# Substitutions in a minibinder against holo-[acyl-carrier-protein] synthase

The starting design is a 63-residue minibinder that lays a four-stranded sheet against helices and loops of holo-[acyl-carrier-protein] synthase from Actinomycetes. Every structure and binding outcome here is a prediction drawn from a modelled interface, not a measurement.

Target sequence: MAVVGVGVDVVDVDRFAATLSRTPGIAMRLFTPAERGLARPERLAARFAAKEAVAKVLGAPPGLEWHDAEVVLATGGRPSLRIRGTVAAAAQRLDIASWHLSLTHDGGVAIAMVVAES

Starting design: MRYDVLFNLVFEDGSISLFHDPLTDPSVAGLRRYIRPGVRYLSADIFDEDGEFLRYEIVDANR

Predicted structure:
Amino acid sequence: MAVVGVGVDVVDVDRFAATLSRTPGIAMRLFTPAERGLARPERLAARFAAKEAVAKVLGAPPGLEWHDAEVVLATGGRPSLRIRGTVAAAAQRLDIASWHLSLTHDGGVAIAMVVAES
Amino acid sequence: MRYDVLFNLVFEDGSISLFHDPLTDPSVAGLRRYIRPGVRYLSADIFDEDGEFLRYEIVDANR
């Protein structure tokens, strides 16, 4: 077991919420139907931060699809990552076998930290 | 007509900058004006004035 990469991202919750309100199609581009069902701005901001953190782990290659890194809730309500499609392909090229995720929000920001292991 | 664009600027140092800006010229030439020193590429999700998604563009800093 070896850490392949770490990514962190911080999102201003109010600014993100304003973006989603001003341009309704953005939420549909960024989030799966399951993710959109949460409706709470801090939770959506955290999920967006998670997608950005995943991209950073991968070296931010072009062509990653937003829906291909999905935040899902495991038993007990803990967030985890479902990786597929373009993101899974990029992960495979880096020999990534597992992903770890932590989310938090406080003080007007949402933060996601992602660790990828081989 | 005004478009809304969600930009994702990807920098050579691995950092990423996300911002949302209105734009009147969403062609590749118009988007390229957002390329600054240190940017590897940008991606743009382009929406019309009603918030409907129109298209996705990637603009490479070196192309």
């Amino acid at each position: 077991m070896a850490v392949v990469g770490v990514g962190v991202d911080v999102v201003d919750v109010d600014r993100f919420a304003a973006t989603l309100s001003r341009t309704p199609g953005i939420a549909m581009r960024l989030f799966t139907p399951a993710e959109r069902g949460l409706a709470r701005p801090e939770r959506l901001a955290a999920r967006f931060a998670a997608k950005e953190a995943v991209a950073k782990v991968l070296g931010a290659p072009p062509g990653l699809e937003w829906h291909d890194a999905e935040v899902v809730l495991a038993t007990g309500g803990r967030p985890s990552l479902r990786i597929r499609g373009t993101v899974a392909a990029a992960a495979q090229r880096l020999d990534i076998a597992s992903w770890h995720l932590s989310l938090t929000h406080d003080g007007g920001v949402a933060i996601a930290m992602v660790v990828a292991e081989s | 007509m005004r478009y809304d664009v969600l930009f994702n600027l990807v920098f050579e140092d691995g950092s990423i900058s996300l911002f949302h800006d209105p734009l009147t010229d969403p062609s590749v030439a118009g988007l390229r004006r957002y390329i600054r020193p240190g940017v590897r590429y940008l991606s743009a999700d382009i929406f019309d004035e009603d918030g409907e998604f129109l298209r996705y563009e990637i603009v490479d800093a070196n192309r």

One side of the sheet meets the target stretch from T19 to L30. Binder F47 rests against T23, G25, I26 and R29, while binder L6 touches I26 and L30. Binder D4 and H20 hydrogen-bond to target T23, D45 forms a salt bridge with target R29, and the G51 backbone pairs with that of target G25.

Elsewhere, binder L18 touches target F48, and binder I16 lies against target K56 and A60. Binder V10, R40, Y41 and I58 meet the target loop from G59 to P62.

## Round 1: D4S

As a result of D4S, predicted affinity increases. On the binder's first strand, serine keeps the aspartate's hydrogen bond to target T23 and also packs against that residue. A small, neutral hydroxyl probably sits beside the threonine more easily than a carboxylate does. D4S enters the working design.

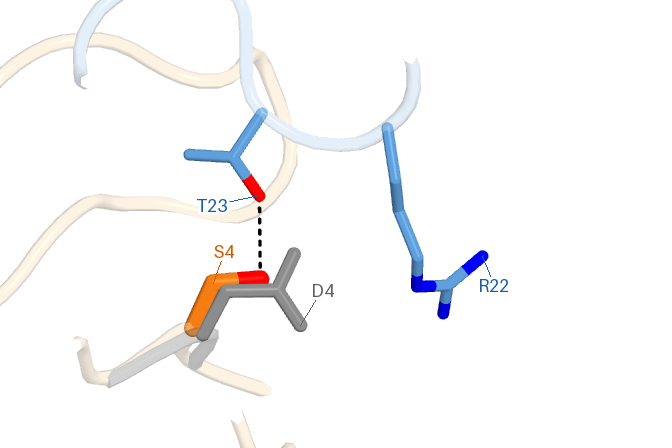
D4S beside target R22 and T23, with the old side chain in gray, the new one in orange and target residues in blue. Dashes in these pictures mark polar contacts in a single prediction; the text goes by what most predictions agree on, which may be fewer bonds.

## Round 2: I16V and H20P

With I16V and H20P, the binder is predicted to be looser than the working design. Both sit on the second strand. Valine still touches target K56, but proline keeps only target T19, giving up R22, I26 and the hydrogen bond to T23. Binder L6 also loses target L30. Proline has little reach and suits strands poorly, though the pair leaves its share uncertain. Neither is kept.

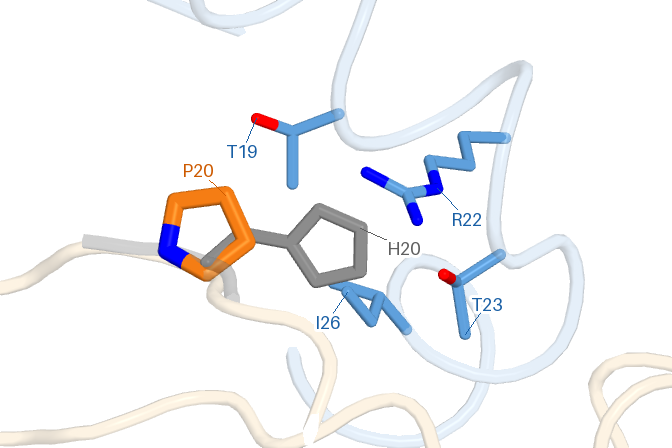
H20P with target T19, R22, T23 and I26.

## Round 3: I16H and F47T

Together, I16H and F47T are expected to strongly disfavor complex formation. The variant has no reliable placement on the target, so its contacts cannot be read. Threonine probably cannot cover the surface that F47, on the third strand, occupies around target G25 and I26. Histidine may also fit less well than isoleucine against target K56. Both are dropped.

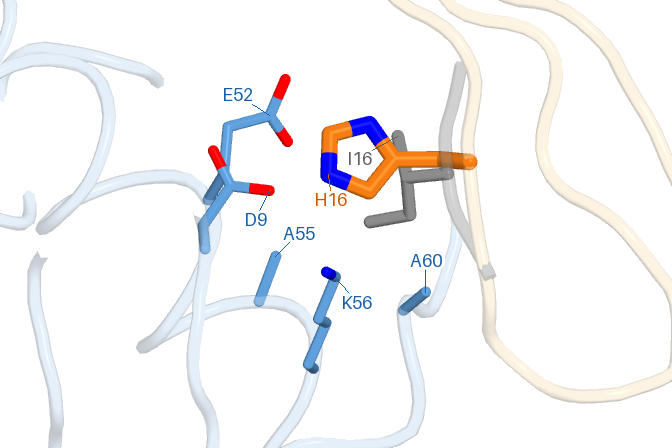
I16H laid onto the earlier design's pose, near target E52, A55, K56 and A60.

## Round 4: D45F

For D45F, the predicted binding verdict is strongly unfavorable. The aspartate, on the third strand, pairs with the positive charge of target R29. No dependable complex emerges with phenylalanine, plausibly because it removes that salt bridge and puts a bulky ring in a polar site. D45 stays.

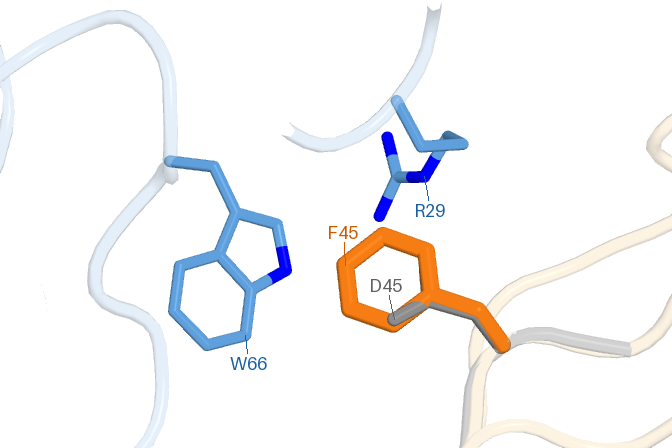
D45F laid onto the earlier design's pose, with target R29 and W66.

## Round 5: H20L

After H20L, predicted affinity holds about level. Leucine covers target T19, R22 and I26 as histidine does, but its side chain cannot hydrogen-bond to T23. Binder S4 also loses its hold on target T23, and L6 parts from target L30. Good nonpolar packing by leucine may offset these losses. The working design is unchanged.

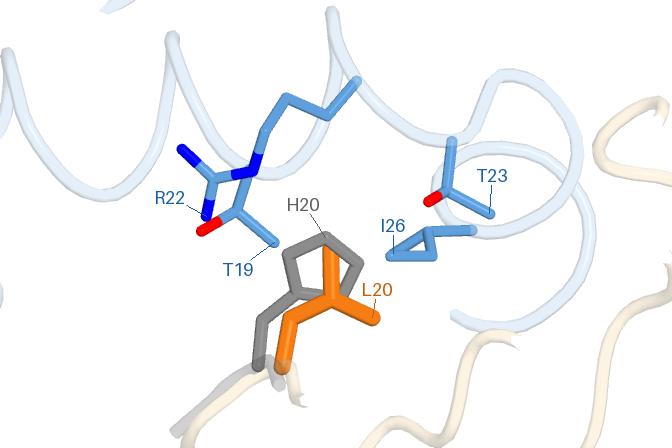
H20L among target T19, R22, T23 and I26.

## Round 6: F47D

The F47D variant is modelled as far looser than the working design, and its position on the target is uncertain. Although target R29 offers a positive charge nearby, aspartate cannot replace a broad ring lying over target T23, G25 and I26. Burying a carboxylate there would probably be costly too. F47 stays.

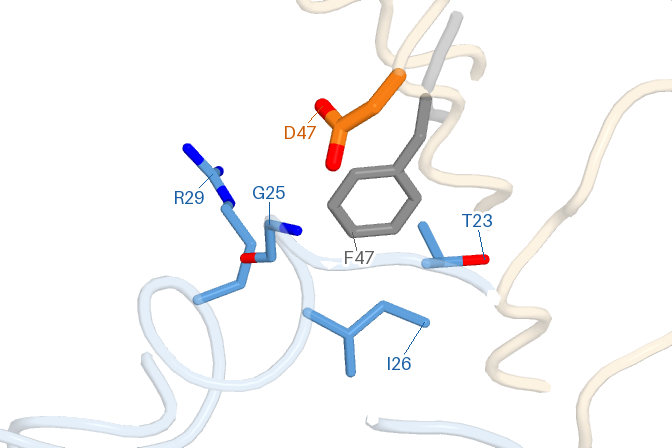
F47D with target T23, G25, I26 and R29.

## Round 7: L6A and F53H

L6A with F53H is predicted to weigh heavily against complex formation. In the working design, L6 reaches from the first strand to target I26 and L30, and the loop residue F53 leans on target R29. The variant yields no trustworthy arrangement. Both substitutions reduce nonpolar cover over the same target helix, so either could be responsible. Neither is carried forward.

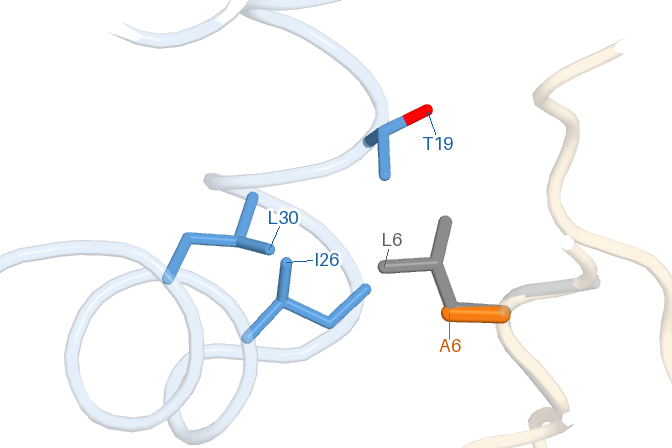
L6A laid onto the earlier design's pose, with target T19, I26 and L30.

## Round 8: F47Y

For F47Y, the computed binding verdict is strongly unfavorable. Tyrosine adds only a hydroxyl, yet the binder no longer settles convincingly on the target. The site between target T23, G25, I26 and R29 may lack room for that group, or a partner to satisfy it. Phenylalanine is retained.

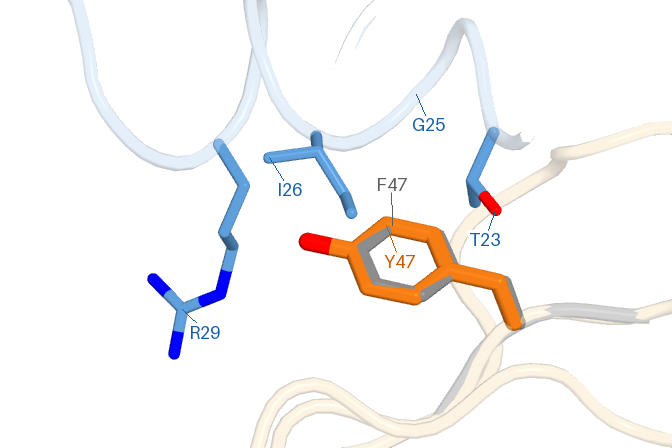
F47Y beside target T23, G25, I26 and R29.

## Round 9: H20I

As a result of H20I, predicted affinity decreases. Isoleucine touches target T19 and T23 but misses R22 and I26, and the histidine's hydrogen bond is gone. Binder S4 and L6 lose the same contacts as with leucine, so the difference seems to lie in shape: isoleucine branches next to the backbone, whereas leucine carries its bulk farther out. H20I is set aside.

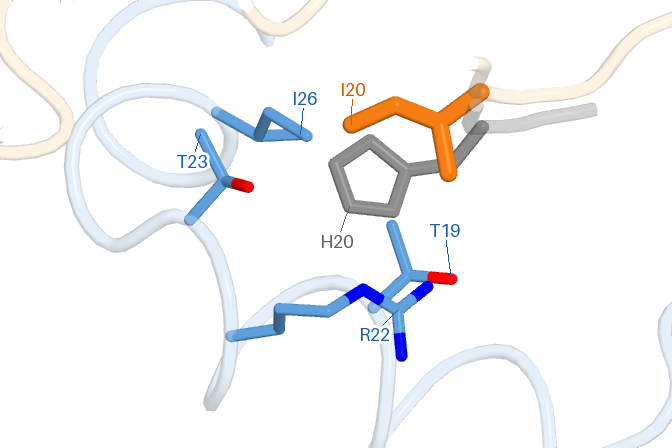
H20I with target T19, R22, T23 and I26.

## Round 10: F47A and D50N

With F47A and D50N, the binder is expected to be far looser than the working design. No bound arrangement is reliable enough to inspect. Binder D50, in a loop, only grazes target P24, while alanine removes the whole F47 ring. The single substitutions at position 47 make the missing ring the likelier cause, although D50N is not tested alone. Both are dropped.

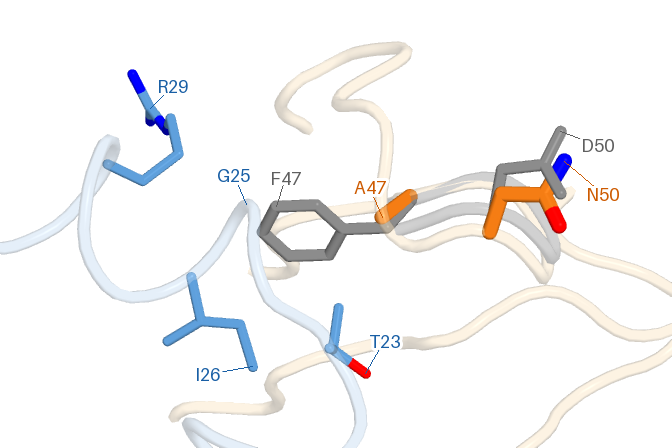
The F47A, D50N variant laid onto the earlier design's pose, with target T23, G25, I26 and R29.

## Round 11: G51H

G51H is predicted to disfavor complex formation. Histidine hydrogen-bonds to the backbone of target R22 and touches T23 and P24, but the glycine's backbone bond to target G25 disappears. Binder S4 also stops packing against target T23. Glycine may let this loop approach in a way that the new contacts cannot make up for. G51 stays.

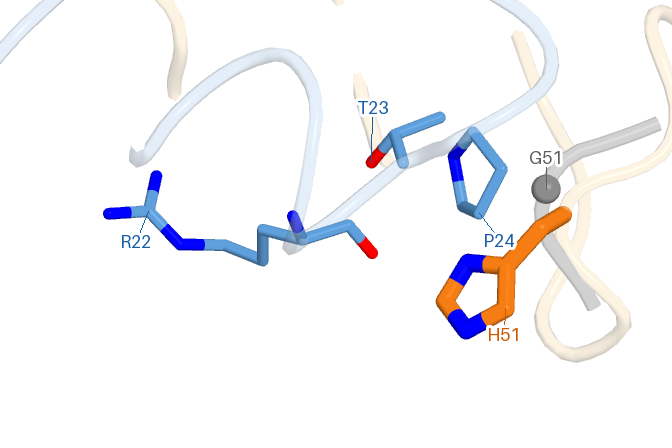
G51H near target R22, T23 and P24.

## Round 12: L9I

For L9I, the predicted binding verdict is neutral. Neither side chain at this first-strand position makes lasting contact with the target, so exchanging similar hydrophobic residues presumably leaves the interface alone. The working design keeps leucine.

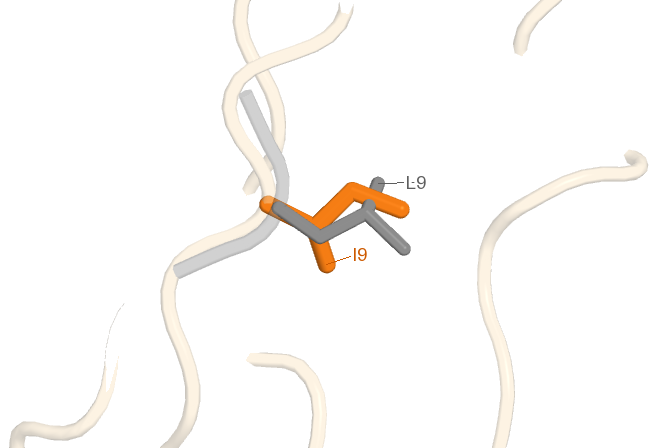
L9I, with no target residue close enough to be drawn.

## Round 13: I16V and P22R

Following I16V and P22R, computed affinity decreases. Valine preserves the contact with target K56. Binder P22 has no steady partner, but the arginine replacing it comes close to the target's own R22, and binder H20 loses its packing against target R22 and I26. Repulsion between the arginines is a reasonable explanation, though a cost from I16V cannot be excluded. Neither is kept.

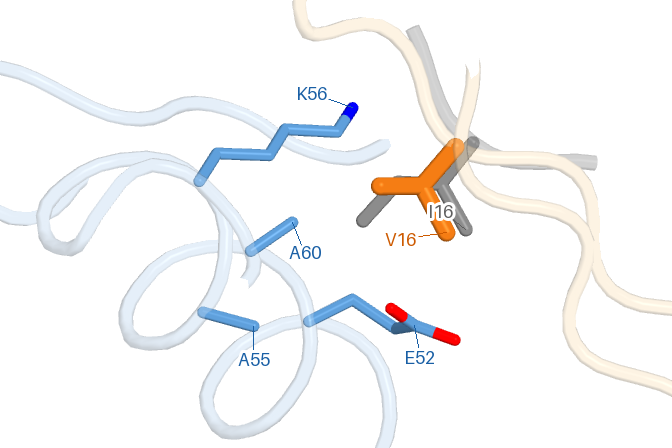
I16V with target E52, A55, K56 and A60.

## Round 14: S4N

The S4N variant is predicted to be looser than the working design. Asparagine touches target T23 without hydrogen-bonding to it, and binder H20 gains packing on the same threonine. Of aspartate, asparagine and serine, only serine combines the bond with close packing, which may explain its advantage. S4 stays.

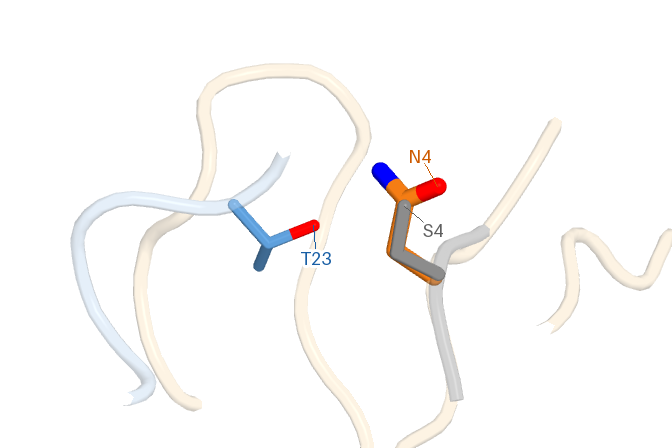
S4N beside target T23.

## Round 15: R2Y and R40I

R2Y with R40I is expected to strongly disfavor complex formation, and the binder's placement becomes uncertain. Binder R2 lies in a loop with no lasting target contact, whereas R40 reaches from the third strand to hydrogen-bond with the backbone of target G59 and A60. An isoleucine side chain cannot make those bonds, so it is the likelier cause, though the pair does not prove it. Both arginines remain.

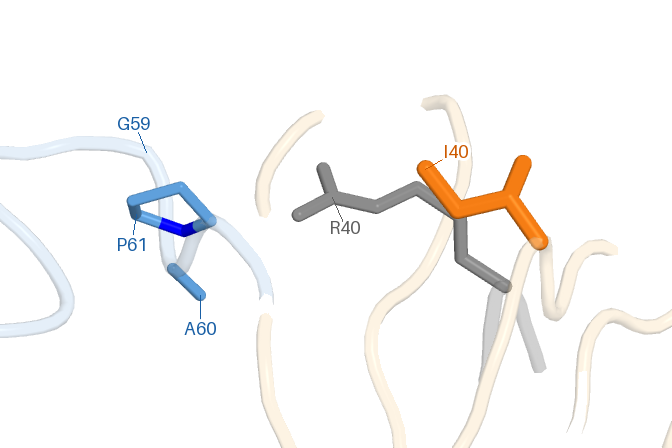
R40I near target G59, A60 and P61.

## Round 16: L18W

For L18W, the predicted binding verdict is strongly favorable. Leucine on the second strand touches only target F48. Tryptophan keeps that contact, spreads across target R15, F16 and T19, and adds a backbone hydrogen bond with R15. The large indole appears to fill space between helices that leucine leaves open.

Elsewhere, binder D45 gains packing against target R29, while S4 loses its packing on target T23 and V10 leaves target A60. L18W joins D4S in the working design.

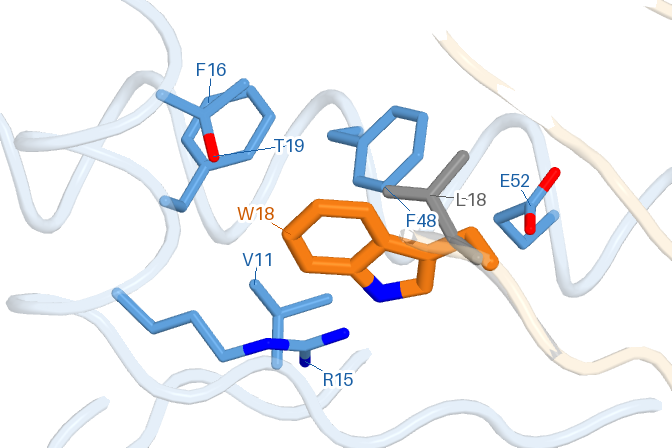
L18W among target V11, R15, F16, T19, F48 and E52.

## Round 17: Y41H and F53Y

As a result of Y41H and F53Y, predicted affinity decreases. Binder Y41, on the third strand, hydrogen-bonds to the backbone of target A60 and P61 and rests on P61 and P62. Histidine retains only P62.

There are gains as well: binder Y53 adds a hydrogen bond to target R29, N8 meets target W66, and V10 returns to target A60. The lost hold on the target loop may outweigh them, but neither substitution is tested alone. Both are dropped.

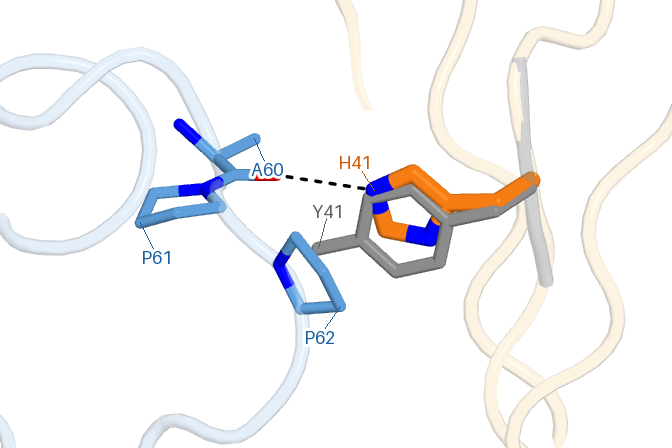
Y41H with target A60, P61 and P62.

## Round 18: R40K

With R40K, the binder is modelled as looser than the working design. Lysine keeps the positive charge but only brushes target G59 and A60, losing the hydrogen bonds to their backbone. This suggests that the loop needs arginine's reach and its flat array of hydrogen-bond donors. R40 stays.

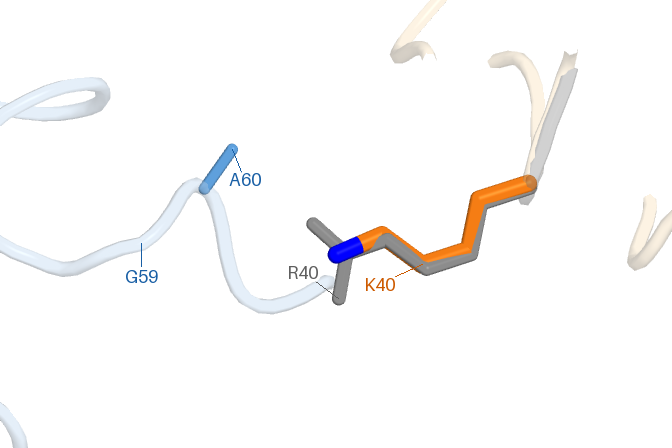
R40K beside target G59 and A60.

## Round 19: H20L and Y56S

Together, H20L and Y56S are predicted to favor complex formation. Leucine preserves packing on target T19, R22 and I26, while giving up the hydrogen bonds that histidine now makes to R22 and T23. On the fourth strand, serine replaces the tyrosine's packing against target R29 with a hydrogen bond. Binder S4, N8 and V10 gain packing on target T23, W66 and A60 respectively, and L6 loses target I26 and L30.

The neutral result for H20L alone points toward Y56S, but that comparison lacks W18, so the gain may depend on the combination. Both are carried forward.

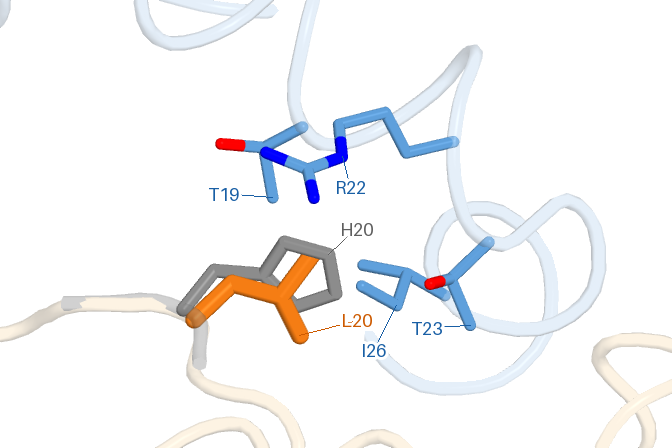
H20L with target T19, R22, T23 and I26.

## The final design: D4S, L18W, H20L and Y56S

The working design after round 19 is the best of the series. It is predicted to bind far better than the start, and its interface is modelled with confidence.

Final sequence: MRYSVLFNLVFEDGSISWFLDPLTDPSVAGLRRYIRPGVRYLSADIFDEDGEFLRSEIVDANR

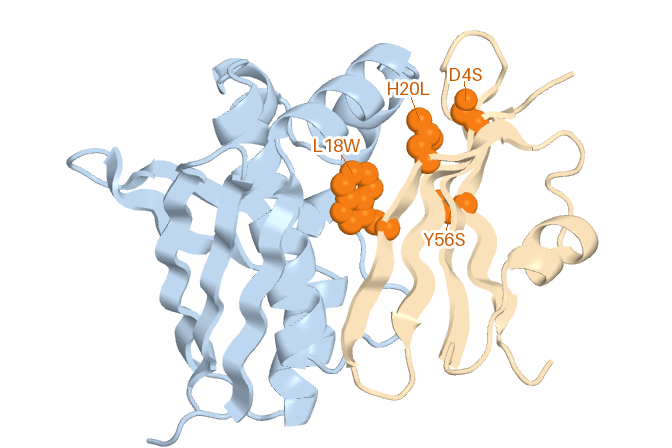
The whole final complex, with the target in pale blue, the binder in pale orange and side chains that differ from the start as orange spheres.

## What this target wants from a binder

The predictions favor two aromatic anchors: tryptophan at binder position 18, against target R15, F16, T19 and F48, and phenylalanine at 47, against target T23, G25, I26 and R29. Around target R29, they favor aspartate at 45 for the salt bridge, accompanied in the best design by binder F53 and S56.

Hydrogen bonds to the target backbone also appear to carry the interface. Binder R40 and Y41 hold the target loop from G59 to P61, and binder G51 pairs with target G25. Near target T23, the models prefer a small serine at binder position 4, and a side chain at 20 that reaches target R22 and I26, as leucine and histidine do.

The predictions argue against replacing binder F47, even with tyrosine, and against phenylalanine at 45, lysine at 40, histidine at 51, asparagine at 4 and isoleucine at 20. Paired substitutions suggest, less firmly, avoiding proline at 20, histidine at 41 and a positive charge at 22 facing target R22.